# Fitting a nanobody to a bacterial acylphosphatase

How can a protein grip a surface that mixes small nonpolar side chains with long charged ones? This site on a bacterial acylphosphatase offers helical alanine, valine and leucine alongside arginines, a tyrosine and a neighboring strand. A binder must cover the greasy parts while leaving the charges with water or a partner.

Target sequence: MKAVKLTISGKVQGVGYRRWFAQYAVALGLKGYVMNLDSDAVEALLLGDDGMVAELVNRAKVGPTHAVVTDVVIVELASEQQTFTDFQIRRE

Starting nanobody sequence: EVQLVESGGGLVQAGGFLRLSCELRGSTDDDEIVAWFRQAPGKEREFVAGMTGEGSPPEFVKGRFTISRDNAKSTVYLQMSSLKPEDTAIYFCARFSFDEDDDEETLARYWGRGTQVTVSS

A model of the two together, with the target as the first chain:
């Protein structure tokens, strides 16, 4: 089990990034959330299998067709302290 | 309204194979995510395999299982091979969709009733 928090910068709001991210998270069996920040960034938390987390982190550096990702800040978290039962798109 | 119908479970000897089917009924969307989960007695439900609407499945399939999709039949398959007694569980198909692009806060999820797989030694 691995837990990471991502801060994703660039042209990532209003381009379908959160929906795209959530679709892949669910397809990889990951839990957590994705949301827009008050800045122009997107924040995500991933909890799950080490390999599946790594896969989505790598995909997040590219994003969907209309996104332009300029940076992804990755912070590893204690997976035992992160308890999610599903994956959610959070408001604002 | 959306329904999922799992089938293909049964009793099989260790080393055998099964193909589970998940028929997607009702209103469907080609970019929906479909995933297989399993739950053994006394254990938490666990992810087995998943597939995006792009048709490019995740690499995480436990090596002995393959996920695939037949859009003409609106069916997703889980091909299981080299089965072991520890694969004994109820296998659930799940369907995940959004109501709109990225304006929705909620990912809708729908579960089937499950199909029992029992692997004898």
């Amino acid at each position: 089990m691995k837990a990471v928090k991502l801060t994703i910068s660039g042209k990532v709001q209003g381009v379908g990034y959160r929906r795209w991210f959530a679709q892949y998270a669910v397809a990889l069996g990951l839990k957590g959330y994705v949301m827009n920040l008050d800045s122009d960034a997107v924040e995500a938390l991933l909890l799950g299998d080490d390999g599946m987390v790594a896969e989505l982190v790598n995909r997040a550096k590219v994003g969907p067709t209309h996104a332009v990702v300029t940076d992804v800040v990755i912070v590893e978290l204690a997976s035992e302290q992160q308890t999610f039962t599903d994956f959610q798109i959070r408001r604002e | 309204e959306v329904q999922l119908v799992e089938s293909g479970g049964g009793l099989v000897q260790a080393g055998g194979f099964l193909r589970l089917s998940c028929e997607l009924r009702g209103s469907t969307d080609d970019d929906e995510i479909v995933a297989w989960f399993r739950q053994a007695p006394g254990k938490e439900r666990e992810f087995v395999a998943g597939m995006t609407g792009e048709g490019s499945p995740p690499e995480f399939v436990k090596g002995r299982f393959t996920i695939s999709r037949d859009n003409a039949k609106s069916t997703v398959y889980l091909q299981m091979s080299s089965l072991k007694p520890e694969d004994t569980a109820i296998y659930f198909c799940a369907r995940f969709s959004f109501d709109e692009d990225d304006d929705e806060e909620t990912l809708a999820r729908y579960w089937g009733r499950g199909t029992q797989v029992t692997v004898s030694s």

Numbering runs sequentially along each chain, without an antibody numbering scheme. Every structure here, and every gain, loss or tie, is computed rather than measured. Each design makes one change to the template, meaning the best binder so far.

## Design 1: T52S

T52S, in CDR2, is predicted to weaken binding sharply. Threonine rests against the target's Y24, whereas the serine variant cannot be placed reliably. Serine keeps the hydroxyl but lacks the methyl group, which may supply useful packing against the ring.

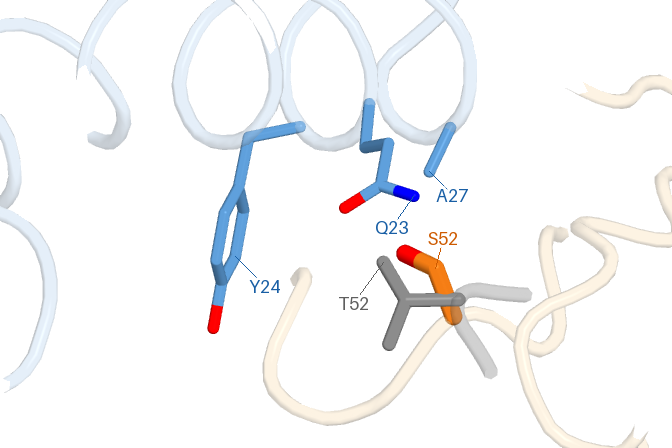
T52S near target Q23, Y24 and A27, with the old side chain in gray, the new one in orange and target residues in blue. Throughout, dashed lines are the polar contacts of just the one model drawn; the discussion ignores those that don't recur across predictions.

## Design 2: E54D

Shortening a CDR2 side chain with E54D is predicted to diminish binding. The glutamate touches and hydrogen-bonds to target Y24. Aspartate carries the same charge with less reach and might fall short, but the modelled complex is too uncertain to tell.

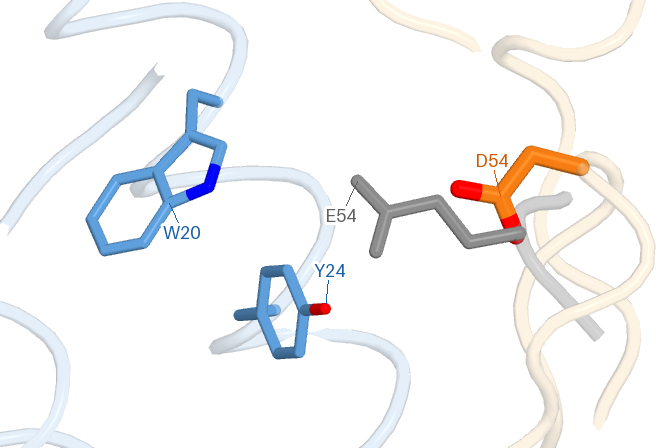
E54D laid onto the template's pose, beside target W20 and Y24.

## Design 3: I33V

I33V, in CDR1, is predicted to strengthen binding. Valine covers the same helical patch as isoleucine, target Q23, V26 and A27, perhaps fitting more comfortably with one carbon fewer. Binder E54 loses its hydrogen bond to Y24 and binder E105 leaves target R91, so the contacts alone do not explain the gain. I33V enters the template.

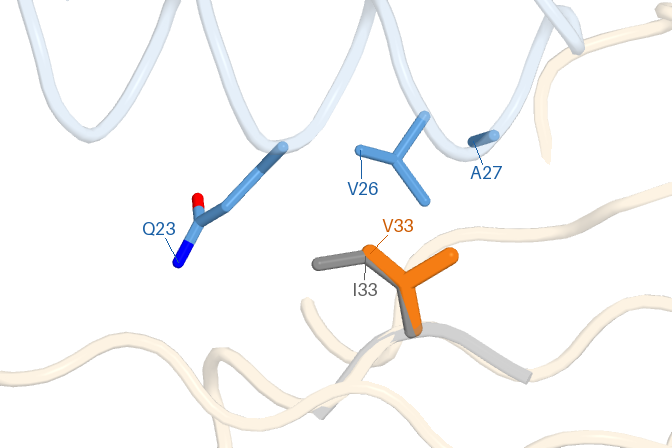
I33V against target Q23, V26 and A27.

## Design 4: T52F

A large drop in binding is predicted for T52F. Where threonine lay against target Y24, phenylalanine yields no trustworthy arrangement. Since serine also fares badly, this position seems to need a particular size and shape.

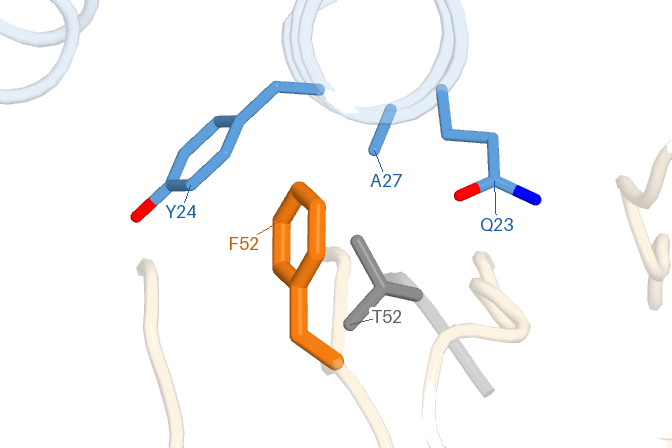
T52F near target Q23, Y24 and A27.

## Design 5: D103V

In CDR3, D103V is predicted to diminish binding greatly. The aspartate only grazes target I89, and the variant has no dependable docking position. So faint a contact does not explain the loss; aspartate may help shape the loop or keep it solvated.

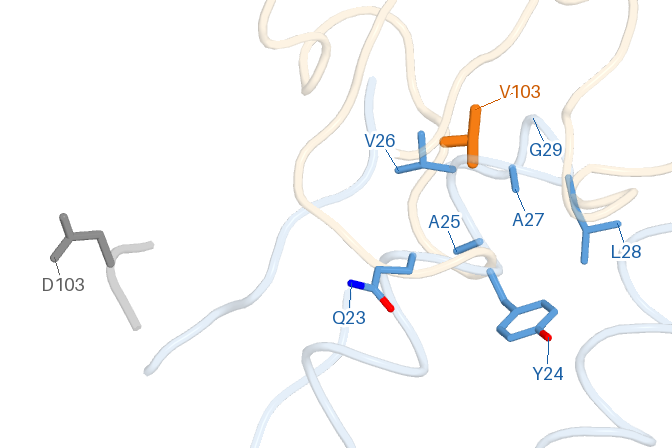
D103V laid onto the template's pose, with the target stretch from Q23 to G29.

## Design 6: F98P

F98P, also in CDR3, is predicted to weaken binding severely. Phenylalanine spreads across target R19, A22, Q23 and V26, while the proline variant finds no convincing fit. Proline removes the aromatic face and restricts the backbone, and either could be responsible.

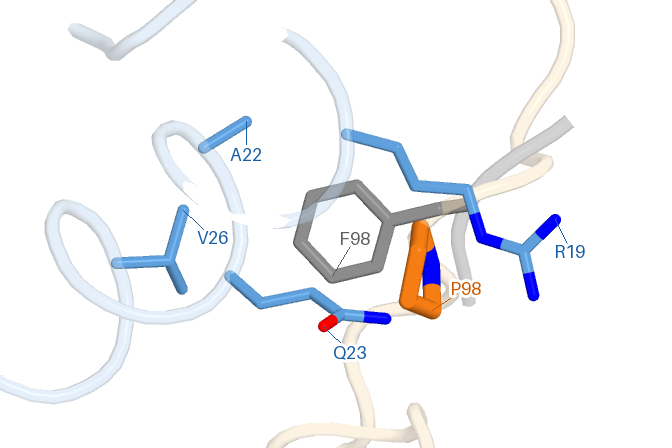
F98P laid onto the template's pose, near target R19, A22, Q23 and V26.

## Design 7: F98L

With F98L, the prediction is for diminished binding. Leucine retains the contact with target Q23 but gives up R19, A22 and V26. Being hydrophobic is apparently not enough: a broad, flat ring covers more of this helix.

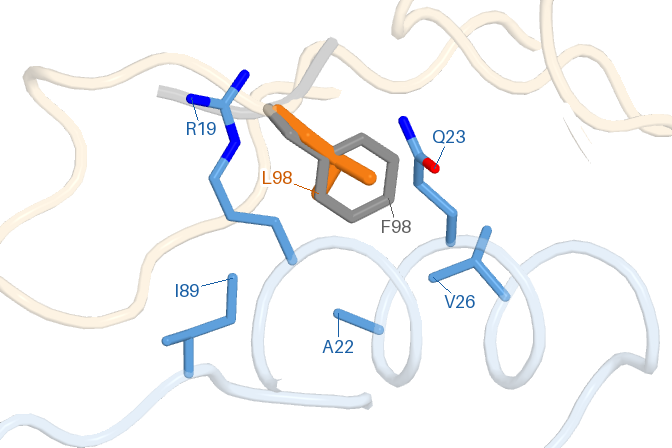
F98L with target R19, A22, Q23, V26 and I89.

## Design 8: F98W

F98W is predicted to leave binding about the same. Tryptophan keeps phenylalanine's contacts and also reaches target I89, but the nanobody shifts and its R109 loses a salt bridge to target D86. Gain and loss may offset each other. The template keeps F98.

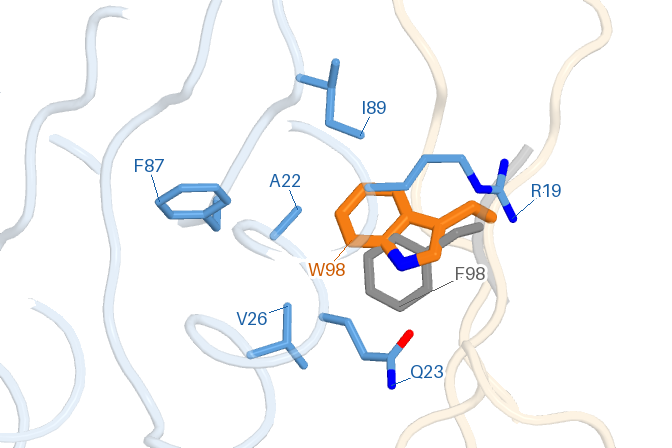
F98W among target R19, A22, Q23, V26, F87 and I89.

## Design 9: T106S

No appreciable effect on binding is predicted for T106S, in CDR3. Threonine merely brushes target I89; serine makes no lasting contact, and the binder repositions. This methyl group seems to contribute little, and the template stays as it is.

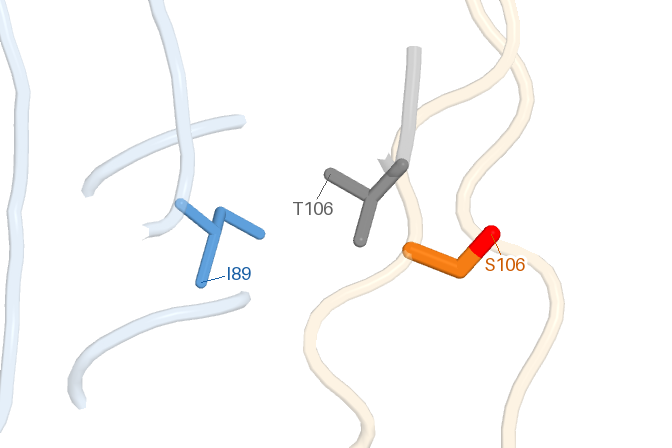
T106S beside target I89.

## Design 10: R109H

Predicted binding holds roughly level with R109H, in CDR3. Arginine packs against target D86 and pairs with its charge, whereas the shorter, mostly neutral histidine just skims D86 and F87. The salt bridge appears dispensable in this template, though histidine offers no advantage and is not kept.

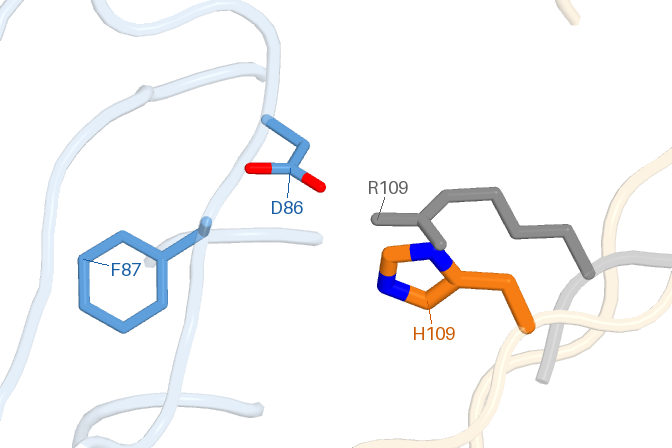
R109H near target D86 and F87.

## Design 11: R109S

R109S is likewise predicted to make little difference to binding. Serine has no persistent target contact, and binder F98 slips away from target R19. Arginine's pairing with D86 may be worth little because water competes for both charges. The template retains R109.

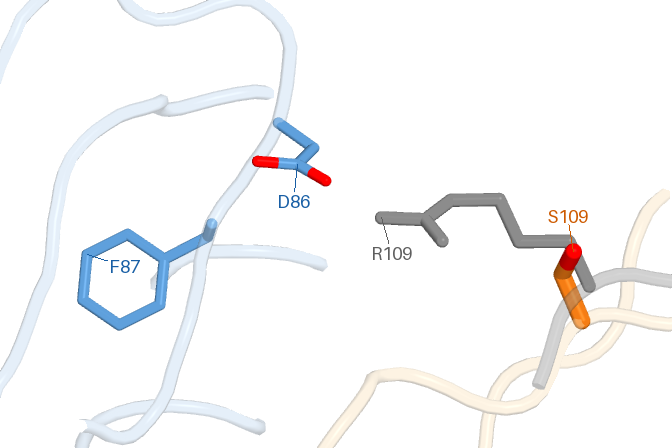
R109S near target D86 and F87.

## Design 12: E105V

E105V, in CDR3, is predicted to boost binding greatly. The glutamate has no stable partner in the template, but valine packs against target R19 and I89. A compact nonpolar group plausibly suits both the isoleucine and the hydrocarbon stem of arginine, and avoids the cost of pulling a charge out of water. E105V joins I33V in the template.

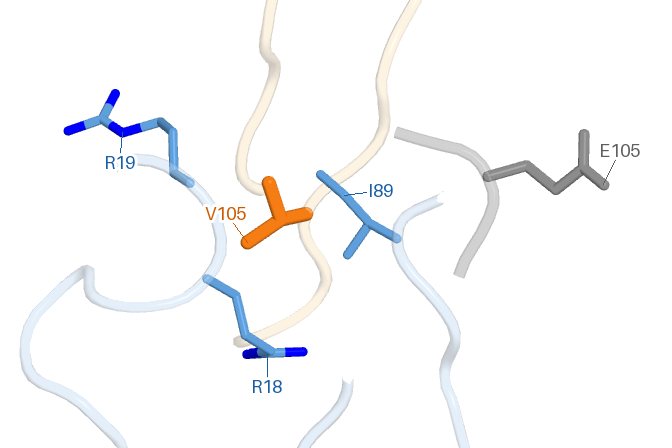
E105V with target R18, R19 and I89, the old binder laid onto the new pose.

## Design 13: T52F

On the updated template, T52F is again predicted to weaken binding sharply. Threonine's contact with target Y24 gives way to phenylalanine against W20 and P64, with the nanobody docked differently. The ring probably cannot fit the original arrangement, and its new contacts do not compensate.

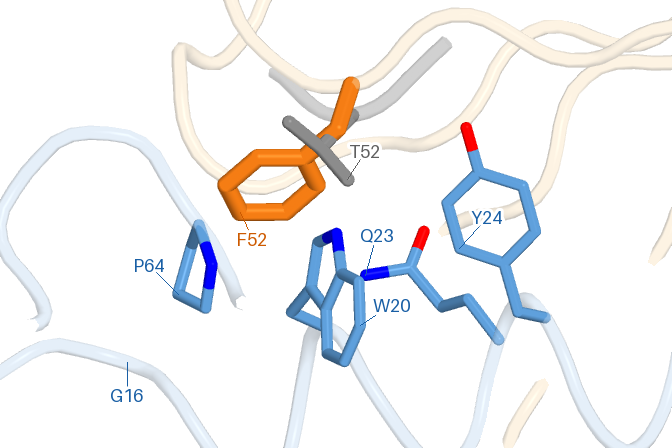
T52F with target W20, Q23, Y24 and P64, the old binder laid onto the new pose.

## Design 14: R109H

This time R109H is predicted to diminish binding. In the present template, arginine packs and forms a salt bridge with target D86, and hydrogen-bonds to the backbone of F87. Histidine preserves all but the salt bridge. The same change was neutral earlier, so the value of that charge pair seems to depend on the surrounding interface.

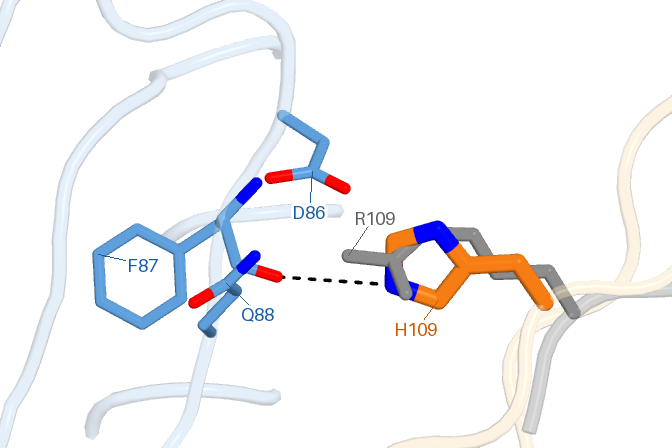
R109H beside target D86, F87 and Q88.

## Design 15: F98N

A steep fall in binding is predicted for F98N. Phenylalanine now contacts target R19, A22, Q23 and I89; the small, polar asparagine scarcely reaches R19 and Q23. The binder shifts, its D31 and E100 lose their salt bridges to R19, and D31 loses a backbone hydrogen bond with Q23. The ring may therefore hold neighboring polar contacts in position.

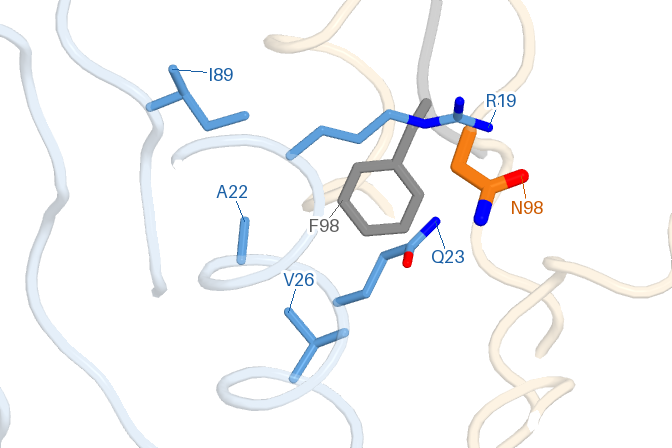
F98N with target R19, A22, Q23, V26 and I89.

## Design 16: F98W

With V105 present, F98W is predicted to diminish binding strongly. Tryptophan keeps target A22, Q23 and I89 but trades R19 for V26. Binder V105 also loses R19, and binder R109 loses its hydrogen bond to the F87 backbone. The larger ring, tolerated before, may crowd an interface that valine has filled out.

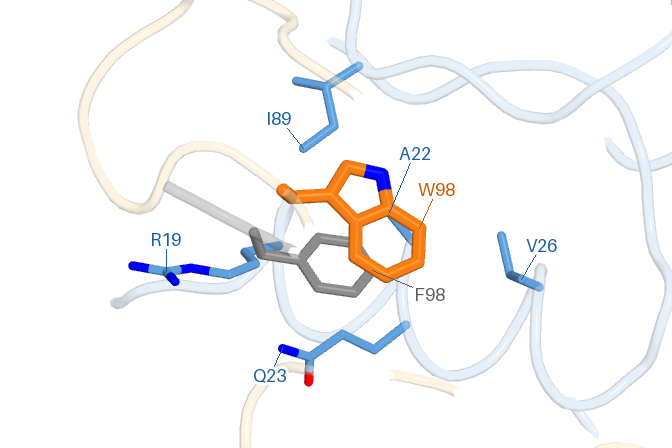
F98W among target R19, A22, Q23, V26 and I89.

## Design 17: F96Y

F96Y, in CDR3, is predicted to boost binding. Tyrosine lies against target V26 just as phenylalanine does, while binder R109 loses its contacts with target D86 and F87. No target partner is evident for the added hydroxyl, so the contacts leave the gain unexplained. F96Y is carried into the template.

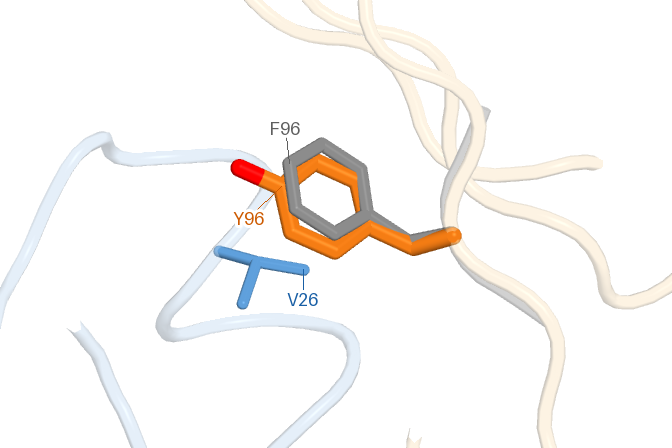
F96Y against target V26.

## The resulting nanobody

The best design combines I33V, E105V and F96Y. Its interface is modelled with confidence, and it is predicted to bind far more strongly than the starting nanobody.

Final sequence: EVQLVESGGGLVQAGGFLRLSCELRGSTDDDEVVAWFRQAPGKEREFVAGMTGEGSPPEFVKGRFTISRDNAKSTVYLQMSSLKPEDTAIYFCARYSFDEDDDEVTLARYWGRGTQVTVSS

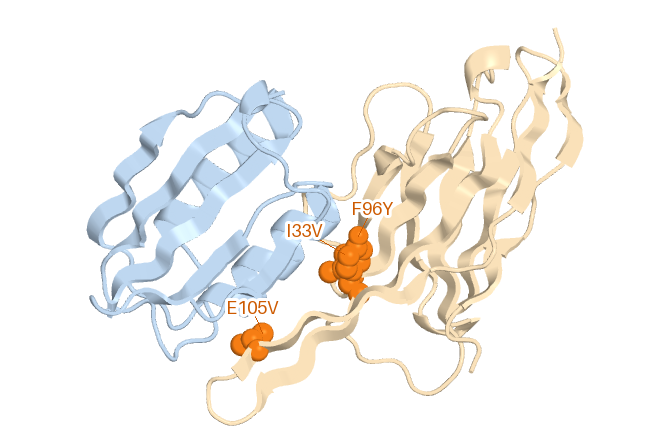
The whole final complex, with the target in pale blue, the binder in pale orange and the side chains that differ from the start as orange spheres.

## What this target wants from a binder

The predictions favor closely fitted nonpolar packing along the target's helix and onto I89. On the binder, that means phenylalanine at 98 across R19, A22, Q23 and I89; valine at 105 against R19 and I89; valine at 33 over Q23, V26 and A27; and tyrosine at 96 on V26. Binder F47, P58, F60 and L107 extend the packing, though they are never varied.

Acidic side chains complement the target's arginines in the final model: binder D31 and E100 pair with R19, and E104 with R91. The predictions also favor keeping binder D103, which ends up in a backbone hydrogen bond with target R18, along with T52 and E54, although neither is a final contact. Binder R109 matters only in some settings.

The changes to avoid, by these predictions, are shrinking or enlarging T52, shortening E54, putting valine at 103, and replacing F98 with a nonaromatic residue or, once V105 is present, with tryptophan.